# Side-chain swaps in a nanobody against a bacterial thioesterase domain-containing protein

Target, a bacterial thioesterase domain-containing protein: MLSTEQMNAHTRNTLVGHLGIDFTVSEDGYVEATMPVDERTIQSYGYLHGGATIALAETVAGVGTFSIALPDKSCVGMQISASHISSARTGETVVAKGQIIHRGKSTHVWDVNVYAVDDNRLISTIRVTNAIVKNRNPSIFAE

Starting nanobody, numbered sequentially rather than by an antibody scheme: DVQLVESGGGLVQPGGSLRLSCAASESISPRSFMAWYRQGPGEQRELVAVIFGNGKTTYADSVKGRFTISRDNAKNMVYLLMSNLRPEDTAVYYCNRDGDDPWGQGTQVTVSS

Every structure and binding outcome here is a computed prediction, and none has been measured.

## 1. D98Y

The D98Y variant is a drop, predicted to bind far worse than the starting design, our first reference. Binder D98, in CDR3, forms a salt bridge with target K97. With tyrosine there, the nanobody has no reliable placement on the target. Losing the negative charge, adding a bulky ring, or both could be responsible.

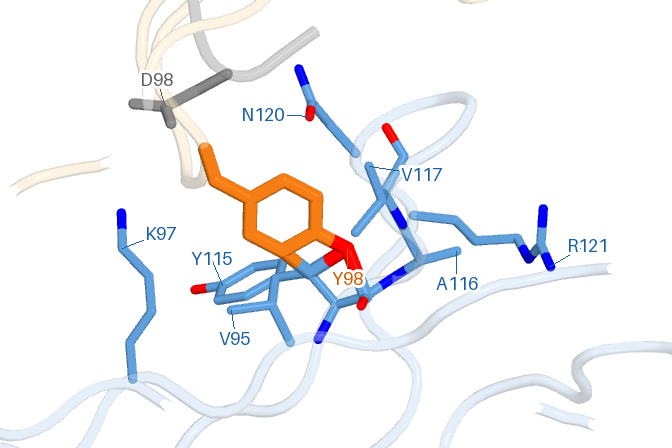
D98Y near target V95, K97 and N120, with the old side chain gray, the new one orange and target residues blue. The close-ups each come from a single predicted structure, whose polar contacts are dashed; the text follows the consensus of the predictions, so the two can differ.

## 2. R31Y and K56S

Variant R31Y/K56S, modelled against the target, shows a large loss in affinity. In the reference, CDR1 residue R31 rests against target E27 and Y30 and forms a salt bridge with E27. K56, in CDR2, pairs with target D22 and hydrogen-bonds to target T34. The candidate removes both positive charges and finds no dependable binding mode, but the two swaps cannot be judged separately.

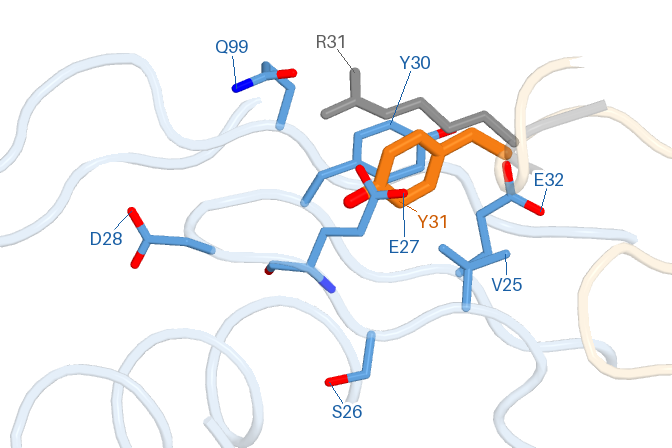
R31Y near target E27, Y30 and E32, with the variant laid onto the earlier design's pose.

## 3. N54Y and G99F

N54Y with G99F presumably makes the binder far inferior to the reference. N54, in CDR2, hydrogen-bonds to target T4 and the backbone of target F23. It also lies against target T24, and their backbones share a hydrogen bond. G99, in CDR3, only grazes target D119 and N120.

The candidate's position on the target is uncertain. Either ring could crowd a site that held a small residue, and tyrosine also gives up the asparagine amide.

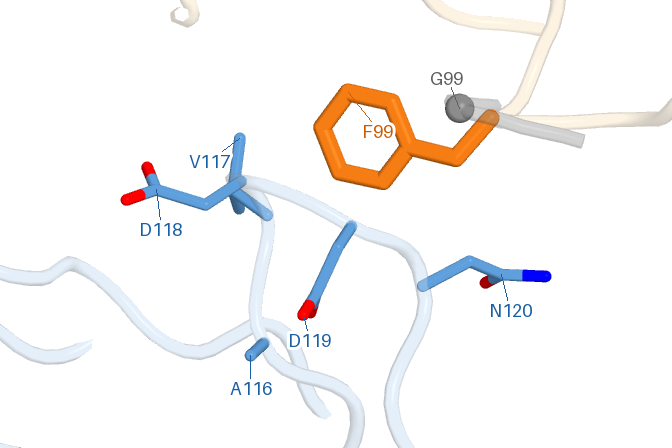
G99F near target D118, D119 and N120, with the variant laid onto the earlier design's pose.

## 4. P30R

If P30R is tested, it should come out ahead of the reference. Binder P30, in CDR1, just brushes target V25 and E27, and the arginine does the same, so the contacts do not explain the gain. A positive charge near acidic E27 may help at a distance, or removing proline may relax the loop. P30R joins the reference.

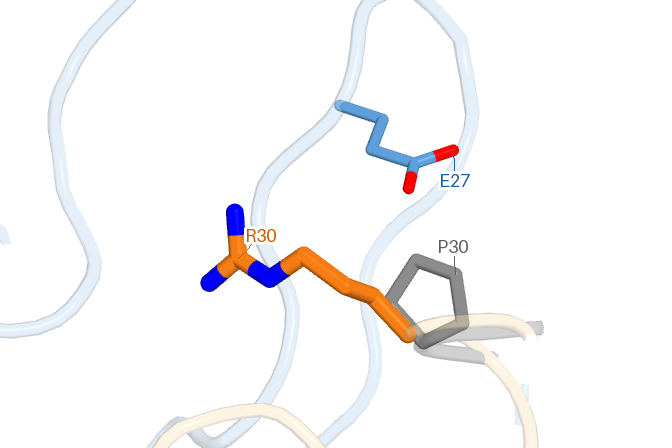
P30R beside target E27.

## 5. V50F

The V50F variant is expected to bind the target far worse and is dropped. V50, in CDR2, makes a hydrophobic contact with target V117, as do binder F33 and F52. Phenylalanine keeps the nonpolar character, yet no credible complex emerges. The likely inference is that this cluster has room for valine but not for another ring.

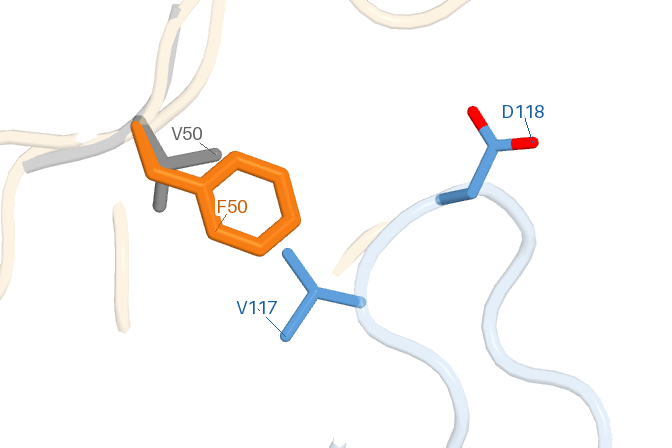
V50F near target V117 and D118, with the variant laid onto the earlier design's pose.

## 6. F33Y

Variant F33Y shows a predicted gain in affinity. The CDR1 phenylalanine sits against target V117. Tyrosine preserves that contact and adds a hydrogen bond to the V117 backbone. The added hydroxyl probably explains the gain, since it reaches a polar partner without disturbing the ring's fit. The reference now carries P30R and F33Y.

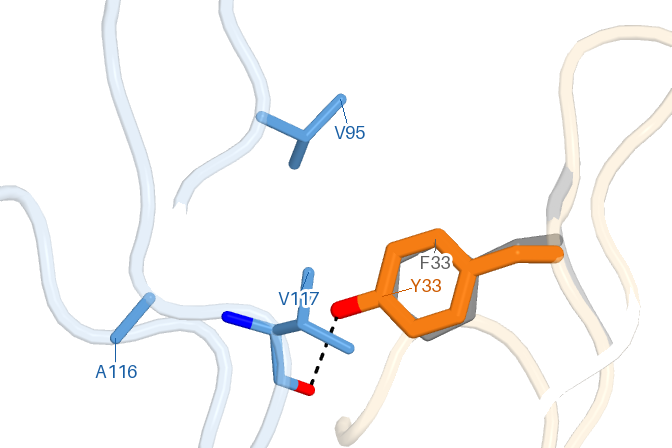
F33Y beside target V95, A116 and V117.

## 7. F52S and N54R

For target binding, F52S with N54R presumably leaves the binder far inferior to the reference. The F52 ring in CDR2 covers target T24, T34 and V117, while N54 hydrogen-bonds to the backbones of target F23 and T24. The candidate cannot be placed with confidence. Serine removes most of the nonpolar surface and arginine puts a long, charged chain in a short residue's place, so either could be at fault.

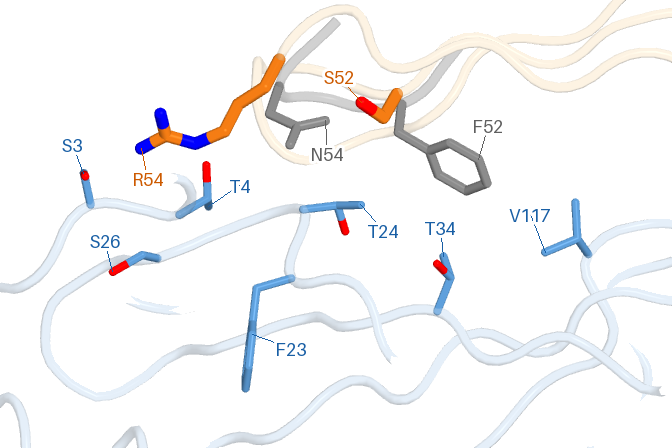
N54R and F52S near target T4, F23, T24, T34 and V117, with the variant laid onto the earlier design's pose.

## 8. T58I and D100S

If T58I and D100S are tested together, they should come out ahead of the reference. T58, in CDR2, has no consistent partner, whereas isoleucine reaches target T93. In CDR3, serine touches target N120 just as D100 does. Binder K56 also gains a contact with target T24.

The isoleucine may extend the nonpolar interface, and the serine may ease repulsion near target D118 and D119. Neither swap is isolated, so the credit belongs to the pair, and both enter the reference.

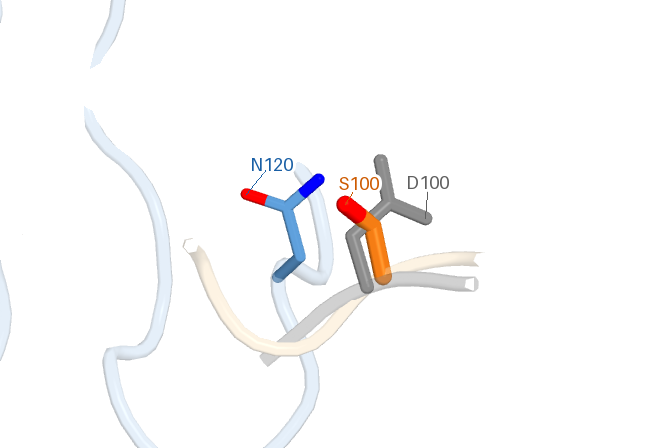
D100S beside target N120.

## 9. Y33N and D98E

The Y33N/D98E variant is a drop, with weaker predicted binding. Binder N33 loses the tyrosine's ring contact and hydrogen bond with target V117, and merely skims target V95. Binder E98 retains the salt bridge to target K97. Elsewhere, N54 loses its hydrogen bond to target T4, and S100 its snug contact with target N120. The contacts point toward the missing ring, although the longer acid may also carry a cost.

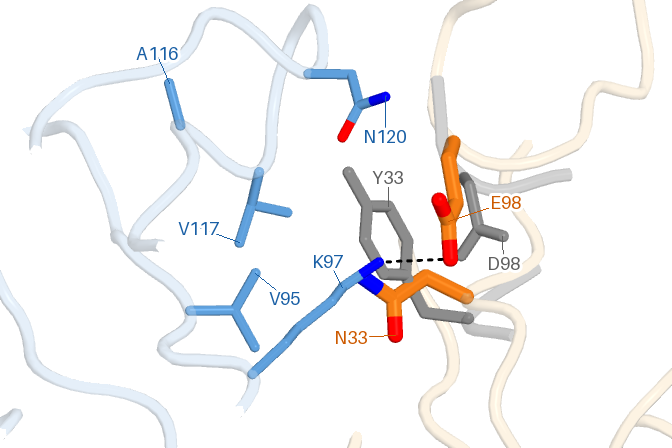
Y33N and D98E near target V95, K97, V117 and N120.

## 10. F52T

Variant F52T shows a large computed loss in affinity. Threonine replaces the ring that spans target T24, T34 and V117, and the complex is no longer well defined. A small polar side chain probably cannot fill that space. This suggests that F52S could have been enough to undermine candidate 7, leaving the effect of N54R unknown.

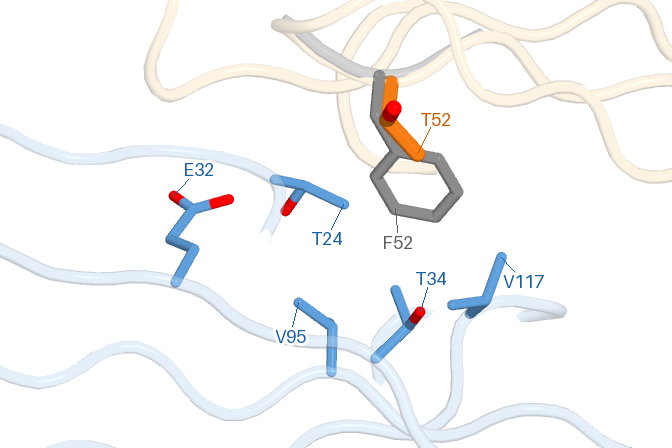
F52T near target T24, T34 and V117.

## 11. R30Q

R30Q presumably makes the binder inferior to the reference in target binding. Binder R30 lightly touches target V25 and E27, while glutamine brushes only V25. N54 loses its hydrogen bond to target T4, and S100 trades its close fit against target N120 for a hydrogen bond.

Arginine has now outperformed both proline and glutamine. That fits a benefit from positive charge near E27, though no salt bridge appears at this position. R30 stays.

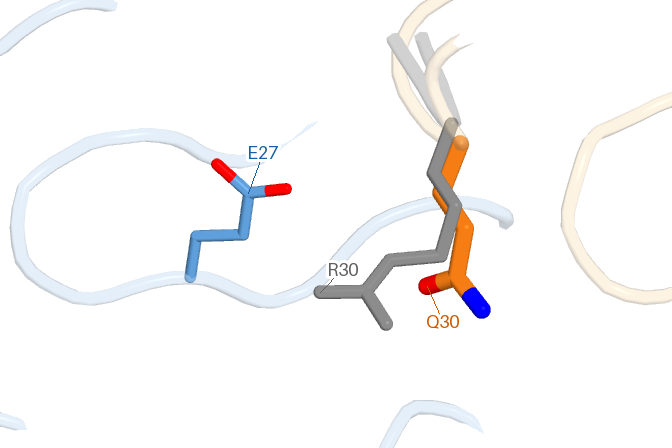
R30Q beside target E27.

## 12. R31I

If R31I is tested, it should come out far behind the reference. Binder R31 both lies against target E27 and Y30 and pairs with the E27 carboxylate. Isoleucine is short, branched and uncharged, and the candidate has no trustworthy binding orientation. Nonpolar bulk seems a poor substitute for arginine's reach and charge.

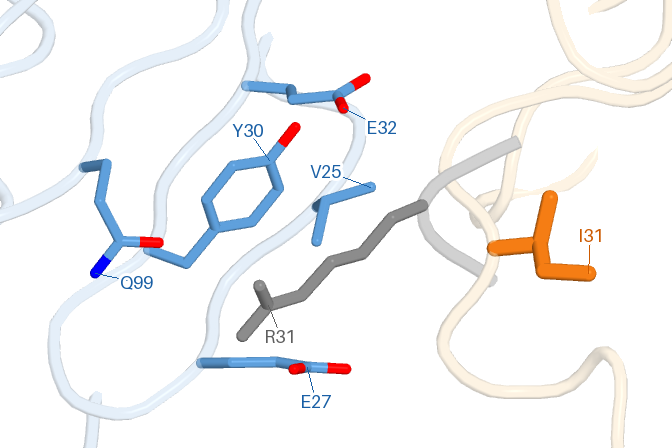
R31I near target E27, Y30 and E32.

## 13. R31G

The R31G variant is another drop, modelled as binding far worse. Glycine comes only into glancing contact with target V25, E27, Y30 and E32, and the salt bridge is gone. CDR2 is affected too: N54 loses its hydrogen bond to target T4, and K56 loosens against target D22 and T24 while gaining a hydrogen bond to target T34. With two such different replacements faring badly, R31 looks like an anchor for the wider interface.

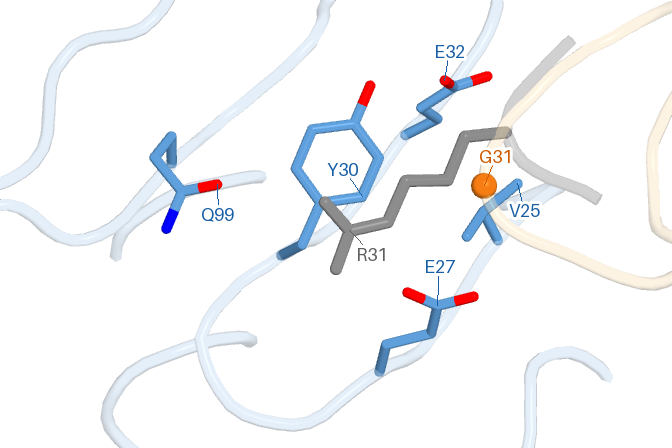
R31G near target V25, E27, Y30 and E32.

## 14. R31Y and K56H

Variant R31Y/K56H shows a large predicted loss in affinity. The swaps replace the binder's salt-bridge partners for target E27 and D22, and no convincing complex results. Histidine is shorter than lysine and mostly neutral at physiological pH, so it is unlikely to reproduce the pairing. Losing R31 alone is already costly, however, so this says little about K56H itself.

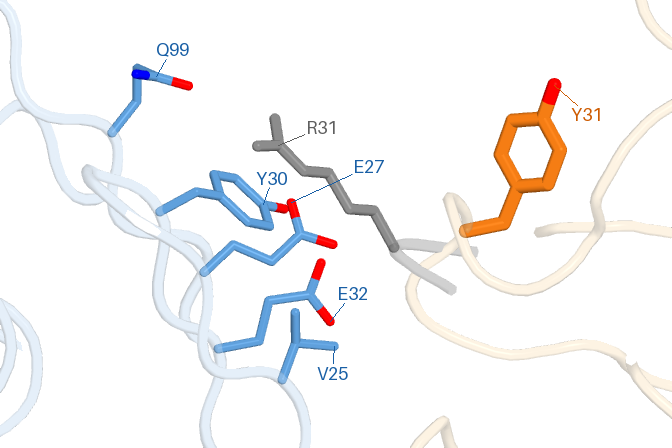
R31Y near target E27, Y30 and E32.

## 15. K56W

For target binding, K56W presumably makes the binder far inferior to the reference. Binder K56 runs along target D22 and T24 and forms a salt bridge with D22. With tryptophan, the nanobody's placement becomes unreliable. This swap isolates position 56 and suggests that a slim, flexible cation suits it, though lost charge and added bulk remain entangled.

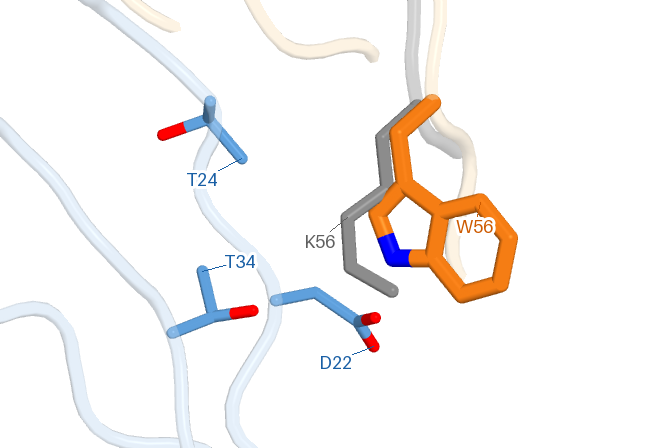
K56W near target D22, T24 and T34.

## What the predictions favor

The best design is candidate 8, carrying P30R, F33Y, T58I and D100S. It has a confidently modelled interface and is predicted to bind far better than the starting nanobody.

Final sequence: DVQLVESGGGLVQPGGSLRLSCAASESISRRSYMAWYRQGPGEQRELVAVIFGNGKTIYADSVKGRFTISRDNAKNMVYLLMSNLRPEDTAVYYCNRDGSDPWGQGTQVTVSS

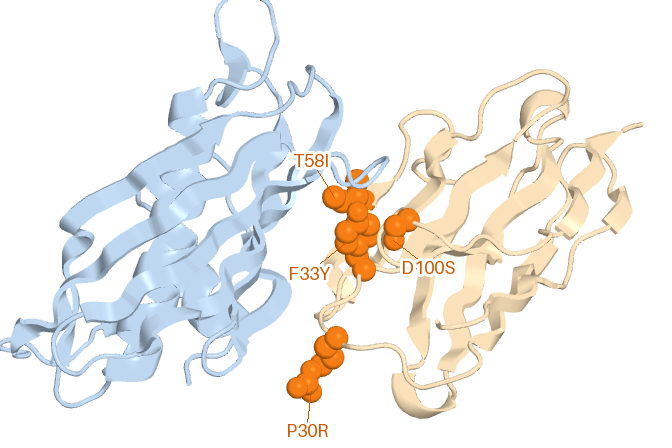
The whole final complex, with the target pale blue, the binder pale orange and side chains that differ from the start as orange spheres.

The predictions favor charges that complement the target's strands: binder R31 for target E27, K56 for target D22, and an acid, D98, for target K97. Arginine is also preferred at binder position 30, possibly for its charge.

Around the target's V117 loop, they favor a closely fitted cluster of compact V50, aromatic F52 and Y33, which adds a hydrogen bond to the target backbone. Framework residues Y37 and L47 meet target D118, but neither was varied. Binder N54 links CDR2 to target T4, F23 and T24, and is worth retaining, although it was only changed alongside other swaps. I58 against target T93 and S100 against target N120 are favored as a pair.

The changes to avoid, by these predictions, are replacing the salt-bridge residues with neutral ones, shrinking the aromatic side chains at binder positions 33 and 52, and putting a large ring at position 50.